# Shaping a nanobody against a DUF433 protein

A tryptophan, the only one in its chain, sits on a helix with charged residues all around it. That patch is our site, on a DUF433 domain-containing protein from Bacteroidota, and our binder is a nanobody.

Here is the target: MYIYKNIISVEEGKRNGKPCIRDMRITVEDILRWLASGMSFEDIIQDFPELNKEDIVVALEFSANQQKRIFYDVAA

And here is the starting nanobody: QVQLQESGGGLVQPGGSLRLSCAASGDTSGIDEIGWYRQSPGKQRELVATIASDGETNHVYSVKGRFTISRENAKNAWYLQMNSLKPEDTGVYYCHALFDDGTVSWGQGTQVTVSS

In silico complex, binder last:
């Protein structure tokens, strides 16, 4: 089931229900951790050439939106 | 840590067949997905086929019906059966593991050359 921009999907049983890119088994969490480890967009795409730059950007946007919601809920 | 080693590459004529093997050493219990990728000279590496931990397989359109990814019952080896080979299938074939924690491992590659 797509939950954000027809790029982020969630499927029961896939990667323990974590948000993934399209129909792939790559999670938003994977992308965040790879970037945090110092990988560039190009490094990530070299490991997964089926990804494009938009996929990575949308994963970052999705993550930023989730931080916004968490902050709002905690402040209430 | 898992180390992946490919084998089974070689020179074949158009229309021929090859079976590639990917052998894993180490703990394979954390592998979420195994994939085969290939790289032709001067081109980027591209996905060929995947097999998920639940047994679901996917093949890219250009190889569908000709290549089949599979897993050995002992779960320490994976195969790519390549039938009806074409010159455009020439390249280095890599085994690739995606782990539950997002770790990625690559094999060293095996050369496949399809030439008359």
């Amino acid at each position: 089931m797509y939950i954000y921009k027809n790029i982020i999907s969630v499927e029961e049983g896939k990667r323990n229900g974590k948000p993934c890119i399209r129909d792939m088994r790559i999670t938003v969490e994977d992308i965040l951790r790879w970037l945090a480890s110092g990988m560039s967009f190009e490094d990530i795409i070299q490991d997964f050439p089926e990804l494009n730059k938009e996929d990575i950007v949308v994963a970052l946007e999705f993550s930023a939106n989730q931080q916004k919601r968490i902050f709002y809920d905690v402040a209430a | 840590q898992v180390q992946l080693q490919e084998s089974g590459g070689g020179l074949v004529q158009p229309g021929g067949s090859l079976r590639l093997s990917c052998a894993a050493s180490g703990d394979t219990s954390g592998i979420d997905e195994i994939g085969w990728y290939r790289q032709s000279p001067g081109k980027q590496r591209e996905l060929v086929a995947t097999i998920a931990s639940d047994g679901e397989t996917n093949h890219v359109y250009s190889v569908k019906g000709r290549f089949t990814i599979s897993r050995e019952n002992a779960k320490n080896a994976w195969y790519l059966q390549m039938n009806s080979l074409k010159p455009e299938d020439t390249g280095v074939y890599y085994c690739h593991a995606l782990f539950d924690d997002g770790t990625v491992s690559w094999g060293q590659g095996t050369q496949v050359t399809v030439s008359s």

We number sequentially along each chain, without an antibody scheme. Every structure and outcome you will meet is a prediction, with no binding measurement behind it.

The tryptophan is the target's W34. Its helical neighbours include D30, R33 and D47, while loops supply K14, R15, D23, R25, F48, P49 and E50. The nanobody brings CDR1 and CDR2 to R25, CDR3 to R15, W34 and F48, and its framework to D47, P49 and E50.

Each round mutates the best nanobody so far, which we call the reference.

## Round 1: G102V

We begin in CDR3 with G102V, which is predicted to destabilize the complex severely. The glycine hydrogen-bonds through its backbone to the target's W34; with valine, no reliable pose emerges. Perhaps a side chain that branches so close to the backbone disturbs that approach. We keep the starting design.

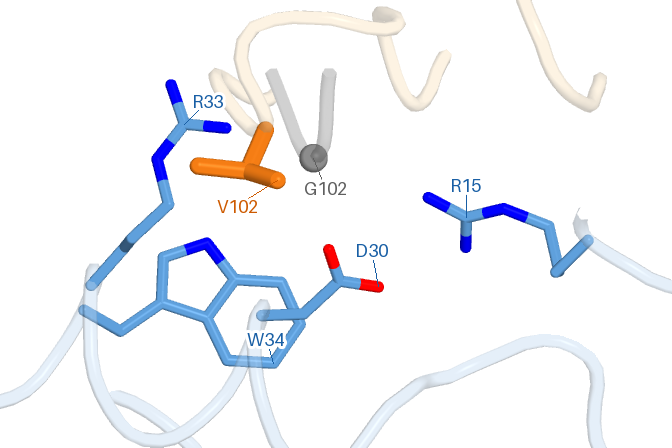
G102V with target residues R15, D30, R33 and W34, the old side chain in gray, the new in orange and the target's residues in blue. Only one of the repeated predictions is pictured each time, with dashes for its possible hydrogen bonds; the description keeps to bonds found in a majority of the models.

## Round 2: A52I and D100A

Together, A52I in CDR2 and D100A in CDR3 bring a large predicted destabilization. In the reference, A52 rests against the target's R25, and the backbone of D100 hydrogen-bonds to its R15. The double mutant cannot be placed with confidence, and we cannot divide the blame. Both mutations are dropped.

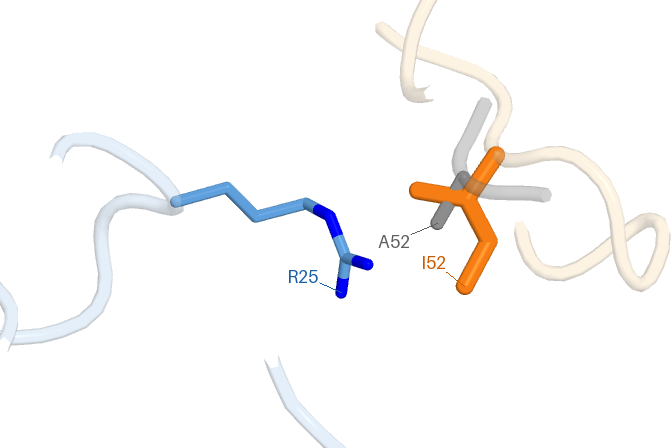
A52I beside the target's R25.

## Round 3: V104Y

V104Y, in CDR3, is predicted to destabilize the complex. Valine lies against the target's F48, whereas tyrosine finds no lasting partner, and the nanobody's L47 loses its contact with E50. The larger ring may shift the way the nanobody sits. Valine stays.

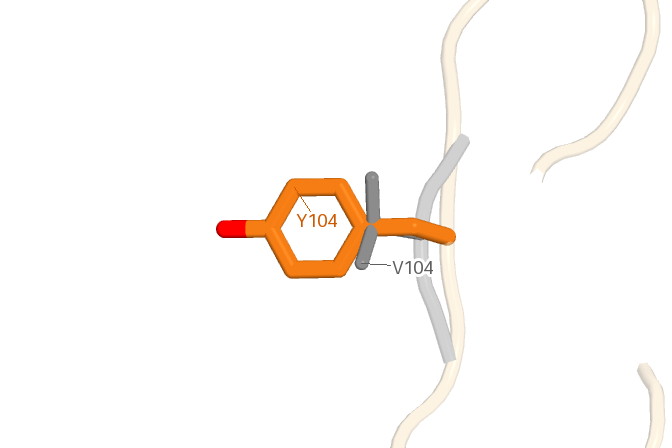
V104Y, with the old binder overlaid on the new pose and no target residue near enough to draw.

## Round 4: D101H

With D101H, also in CDR3, predicted stability is essentially unchanged. Aspartate and histidine alike only graze the target's R15 and D30, which may be why losing the negative charge matters so little. The reference stands.

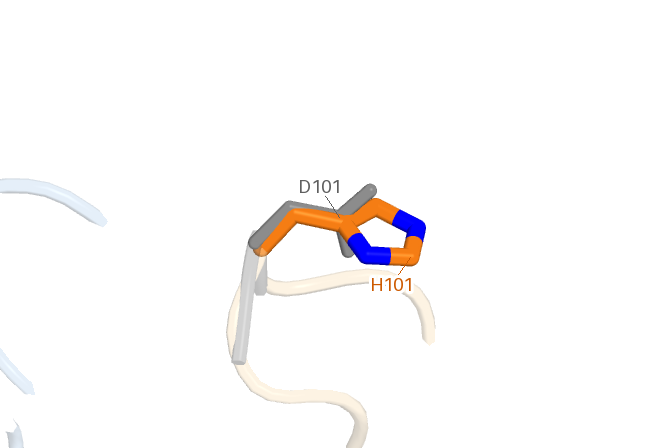
D101H, with no target residue near enough to draw.

## Round 5: G102S

Now try G102S: this mutation is predicted to stabilize the complex. Serine preserves the backbone hydrogen bond to the target's W34, adds a hydrogen bond to D30, and nestles against D30 and R33. A hydroxyl is a natural partner for a carboxylate, and serine seems small enough to deliver it without crowding. This is our new reference.

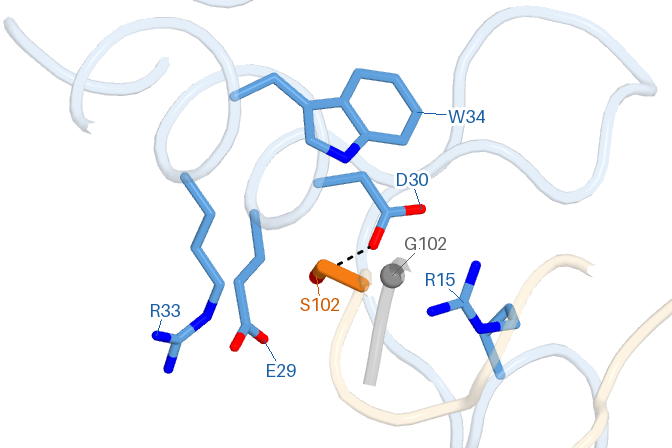
G102S among the target's R15, E29, D30, R33 and W34.

## Round 6: S102Y

For S102Y, the prediction is a strongly destabilized complex. Tyrosine keeps the backbone bond to the target's W34 and lies against D30, R33 and W34, but hydrogen-bonds to R33 instead of D30.

The effects spread. The nanobody's D32 loses its salt bridges to R15 and R25, while its E33 and E56 pair with R25 and its H96 bonds to the backbone of D47. Apparently the bulky ring forces a rearrangement that these new contacts cannot pay for. We keep serine.

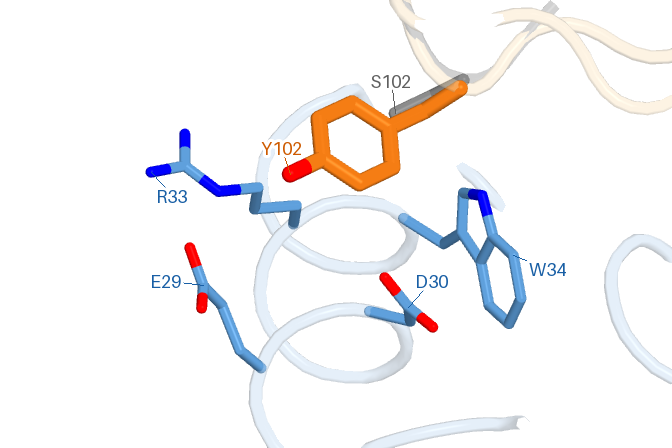
S102Y with the target's E29, D30, R33 and W34, the old binder overlaid on the new pose.

## Round 7: L98F and S102D

The CDR3 pair L98F and S102D leaves predicted stability about where it was. Leucine only brushes the target, while phenylalanine settles against its I26, W34 and F48. Aspartate keeps the backbone bond to W34 but replaces serine's hydrogen bond to D30 with a close approach of like charges.

Elsewhere in the nanobody, H96 and V104 gain contacts with D47, and D32 loses its salt bridge to R15. Gains and losses may cancel, though neither mutation is tested alone. Neither is carried forward.

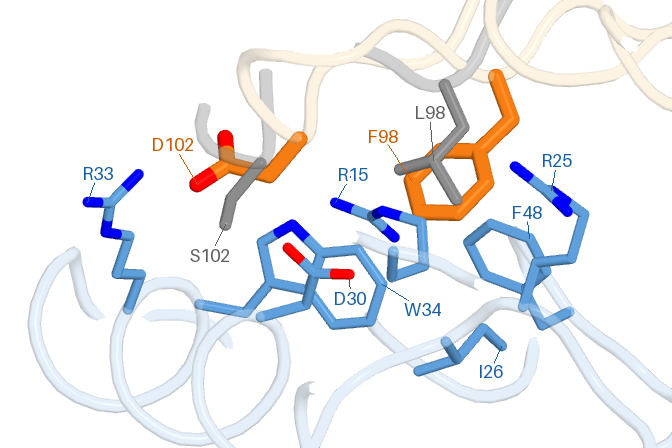
L98F and S102D with the target's R15, R25, I26, D30, R33, W34 and F48.

## Round 8: V104P

V104P is predicted to destabilize the complex. In this reference, valine touches the target's W34 as well as F48; proline just skims W34. The nanobody's L98 gains contact with R25 and its D100 forms a salt bridge to R15, but these evidently do not make up for the lost hydrophobic packing. We retain valine.

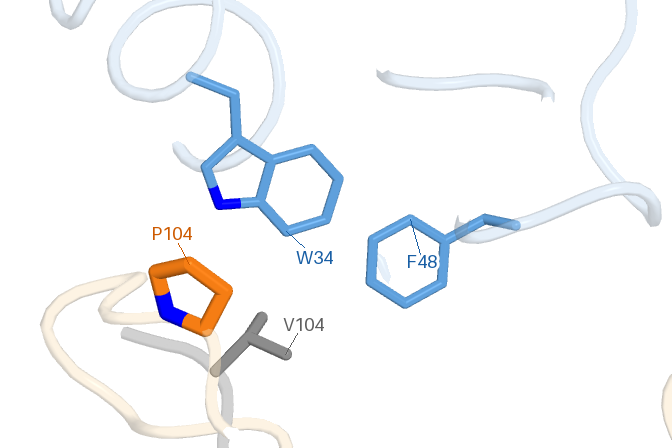
V104P beside the target's W34 and F48.

## Round 9: E33G

Moving to CDR1, E33G gives a less stable complex in the prediction. Glutamate lies along the target's R25, and glycine holds no steady contact. Removing the side chain probably takes support from that arginine and may loosen the loop. The reference is unchanged.

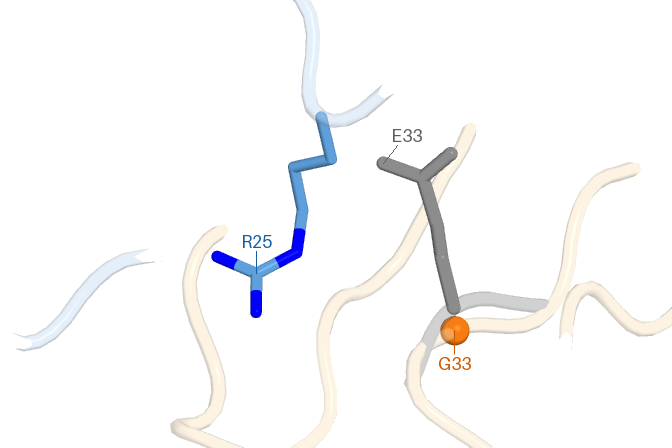
E33G beside the target's R25.

## Round 10: L98I

A large predicted destabilization follows from L98I. Leucine makes only glancing contact with the target's R15, R25, D30 and W34, yet its isomer leaves us without a trustworthy pose. Those contacts do not explain the result, though branching nearer the backbone could disturb CDR3. Leucine stays.

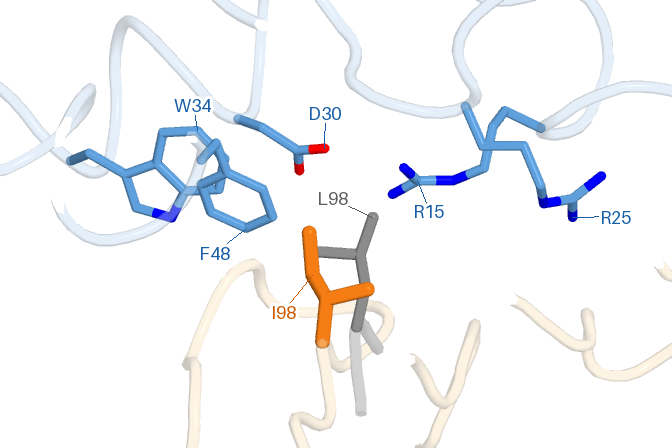
L98I with the target's R15, R25, D30, W34 and F48.

## Round 11: A52M

A52M, on its own, is predicted to destabilize the complex sharply. Alanine's methyl group sits against the target's R25, and with methionine no dependable pose is found. There may be little spare room beside the arginine, which would also fit the mutant containing A52I. We keep alanine.

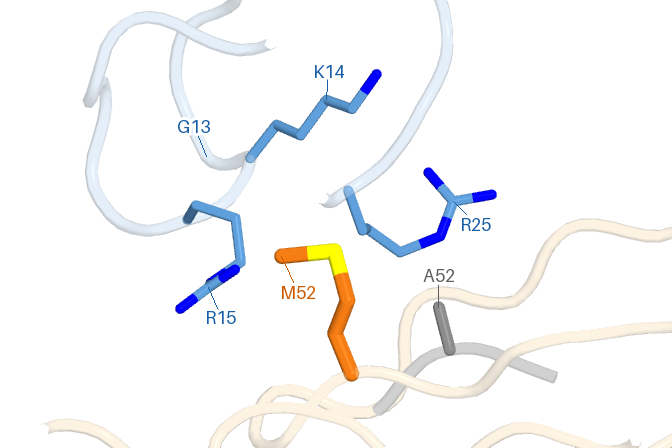
A52M with the target's G13, K14, R15 and R25.

## Round 12: D32G

With D32G in CDR1, the complex is predicted to be destabilized. Aspartate rests against the target's R15 and forms salt bridges with R15 and R25, all of which glycine gives up. A negative charge looks well placed between these arginines, and it stays.

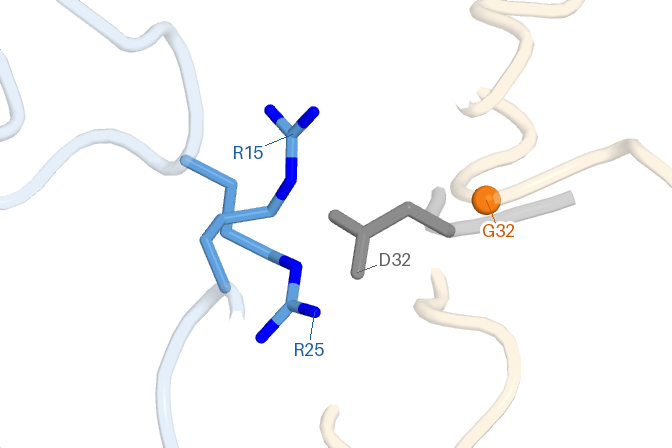
D32G with the target's R15 and R25.

## Round 13: V104M

V104M is predicted to destabilize the complex. Methionine contacts the target's W34 and F48 just as valine does, so the partners alone offer no explanation. Possibly the compact valine fits better than a long, flexible chain. The mutation is set aside.

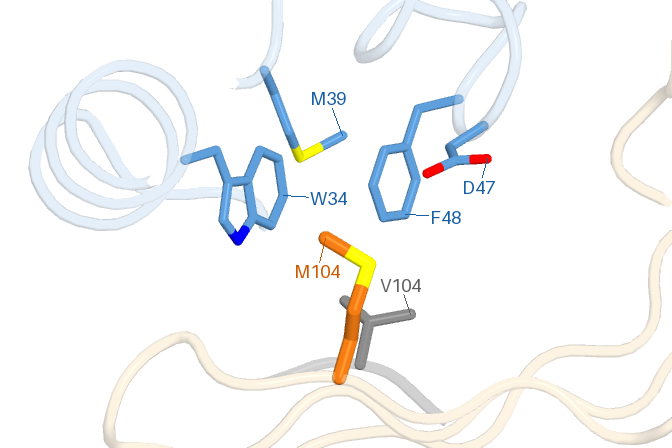
V104M with the target's W34, M39, D47 and F48.

## Round 14: E33Q and D54E

Combining E33Q in CDR1 with D54E in CDR2 is predicted to stabilize the complex. Glutamine lies against the target's R25 as glutamate did. At position 54, aspartate hardly reaches R25, whereas glutamate, one carbon longer, forms a salt bridge with it. That is a plausible source of the gain, but we cannot credit either mutation separately. Both enter the reference.

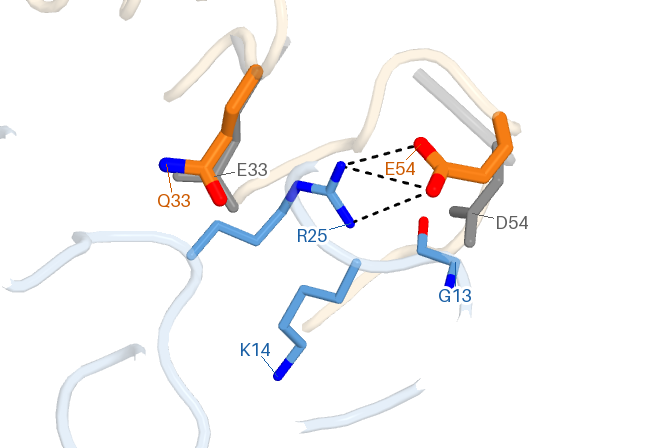
E33Q and D54E with the target's G13, K14 and R25.

## Round 15: D32F

The prediction for D32F is a heavy destabilization. Phenylalanine lies against the target's R15 and R25 but cannot reproduce aspartate's salt bridges, and a new one from the nanobody's E56 to R25 does not rescue it. Taken with D32G, this suggests that charge matters here more than simply filling space. Aspartate remains.

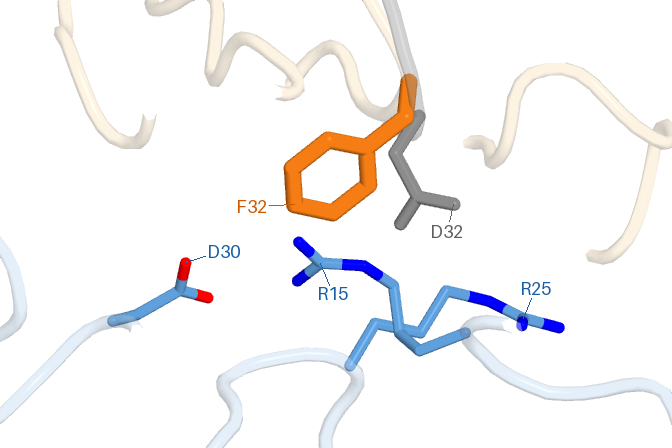
D32F with the target's R15, R25 and D30.

## Round 16: N58K

N58K, in CDR2, is predicted to stabilize the complex. Asparagine has no steady partner, but lysine reaches the target's D23, making a salt bridge and a hydrogen bond to its backbone. The nanobody's H96 also gains a bond to the backbone of D47. These additions seem to outweigh lysine's closeness to the target's positive K14, and the mutant becomes the reference.

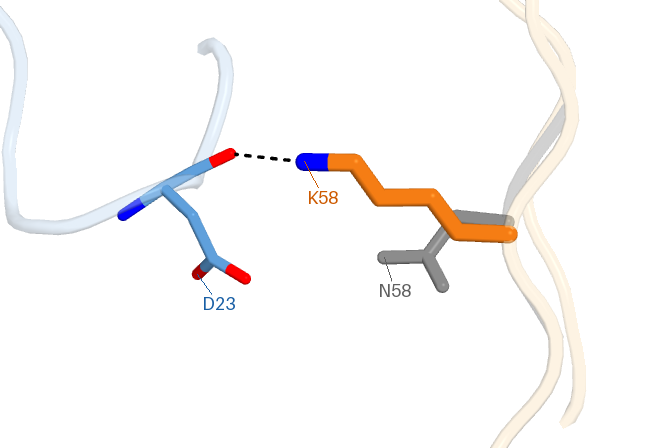
N58K beside the target's D23.

## Round 17: V104A

V104A yields a predicted destabilization of the complex. Alanine loses valine's contact with the target's F48. The nanobody's L98, which in this reference leans on W34 and F48, lets go of both, and H96 loses its bond to D47. Valine may therefore help seat its neighbours, and we keep it.

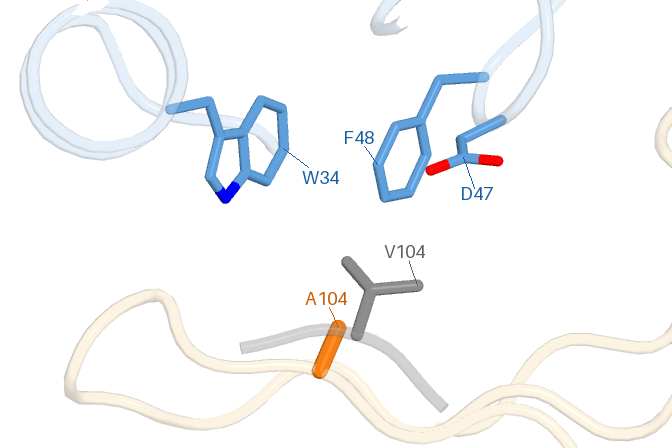
V104A with the target's W34, D47 and F48.

## Round 18: A52Q

A52Q is predicted to destabilize the complex. Glutamine keeps alanine's packing against the target's R25 and adds a hydrogen bond, so the contacts do not account for the loss. As with the other larger residues tried here, crowding is a reasonable guess. Alanine stays.

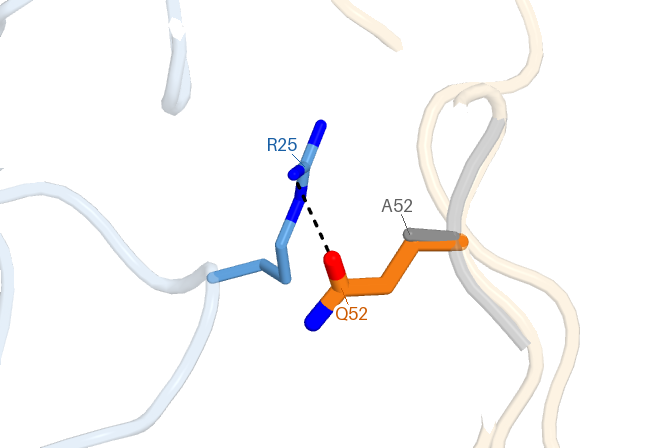
A52Q beside the target's R25.

## What this target wants

The best design comes from round 16 and carries E33Q, D54E, N58K and G102S. It is predicted to form a far more stable complex than the starting nanobody, with a confidently modelled interface.

Its sequence is: QVQLQESGGGLVQPGGSLRLSCAASGDTSGIDQIGWYRQSPGKQRELVATIASEGETKHVYSVKGRFTISRENAKNAWYLQMNSLKPEDTGVYYCHALFDDSTVSWGQGTQVTVSS

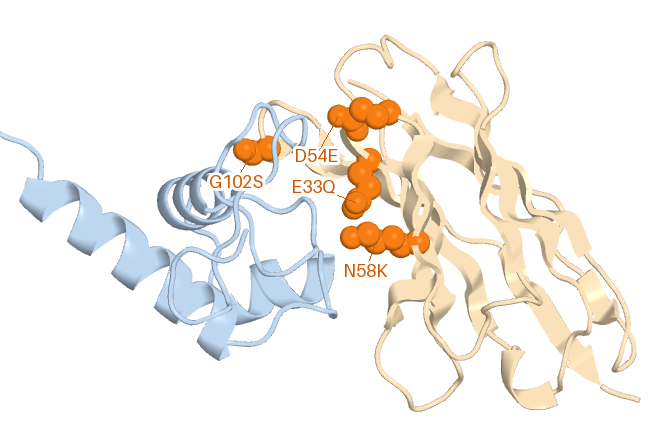
The final complex, with the target in pale blue, the binder in pale orange and the side chains that differ from the start as orange spheres.

Around the target's arginines, the predictions favor acids that can reach them: the binder's D32 between R15 and R25, and E54 at R25, adopted together with Q33. They favor alanine at binder position 52 and lysine at 58, opposite the target's D23.

Along the helix, they favor a small hydrogen-bond donor at binder position 102, where serine engages the target's D30 while its backbone holds W34. For the aromatic patch, they favor the binder's L98 against W34 and F48, with V104 and H96 against F48. The framework's Y37, L47 and W106 complete the interface at the target's P49, E50 and D47, though no round tests them.

In the binder, the predictions argue against enlarging A52, removing the charge at 32, stripping the side chain from 33, putting isoleucine at 98, or placing valine or tyrosine at 102. Every replacement tried for V104, larger or smaller, is also disfavored. What they favor is a matched charge or hydrogen bond on a side chain sized for its place.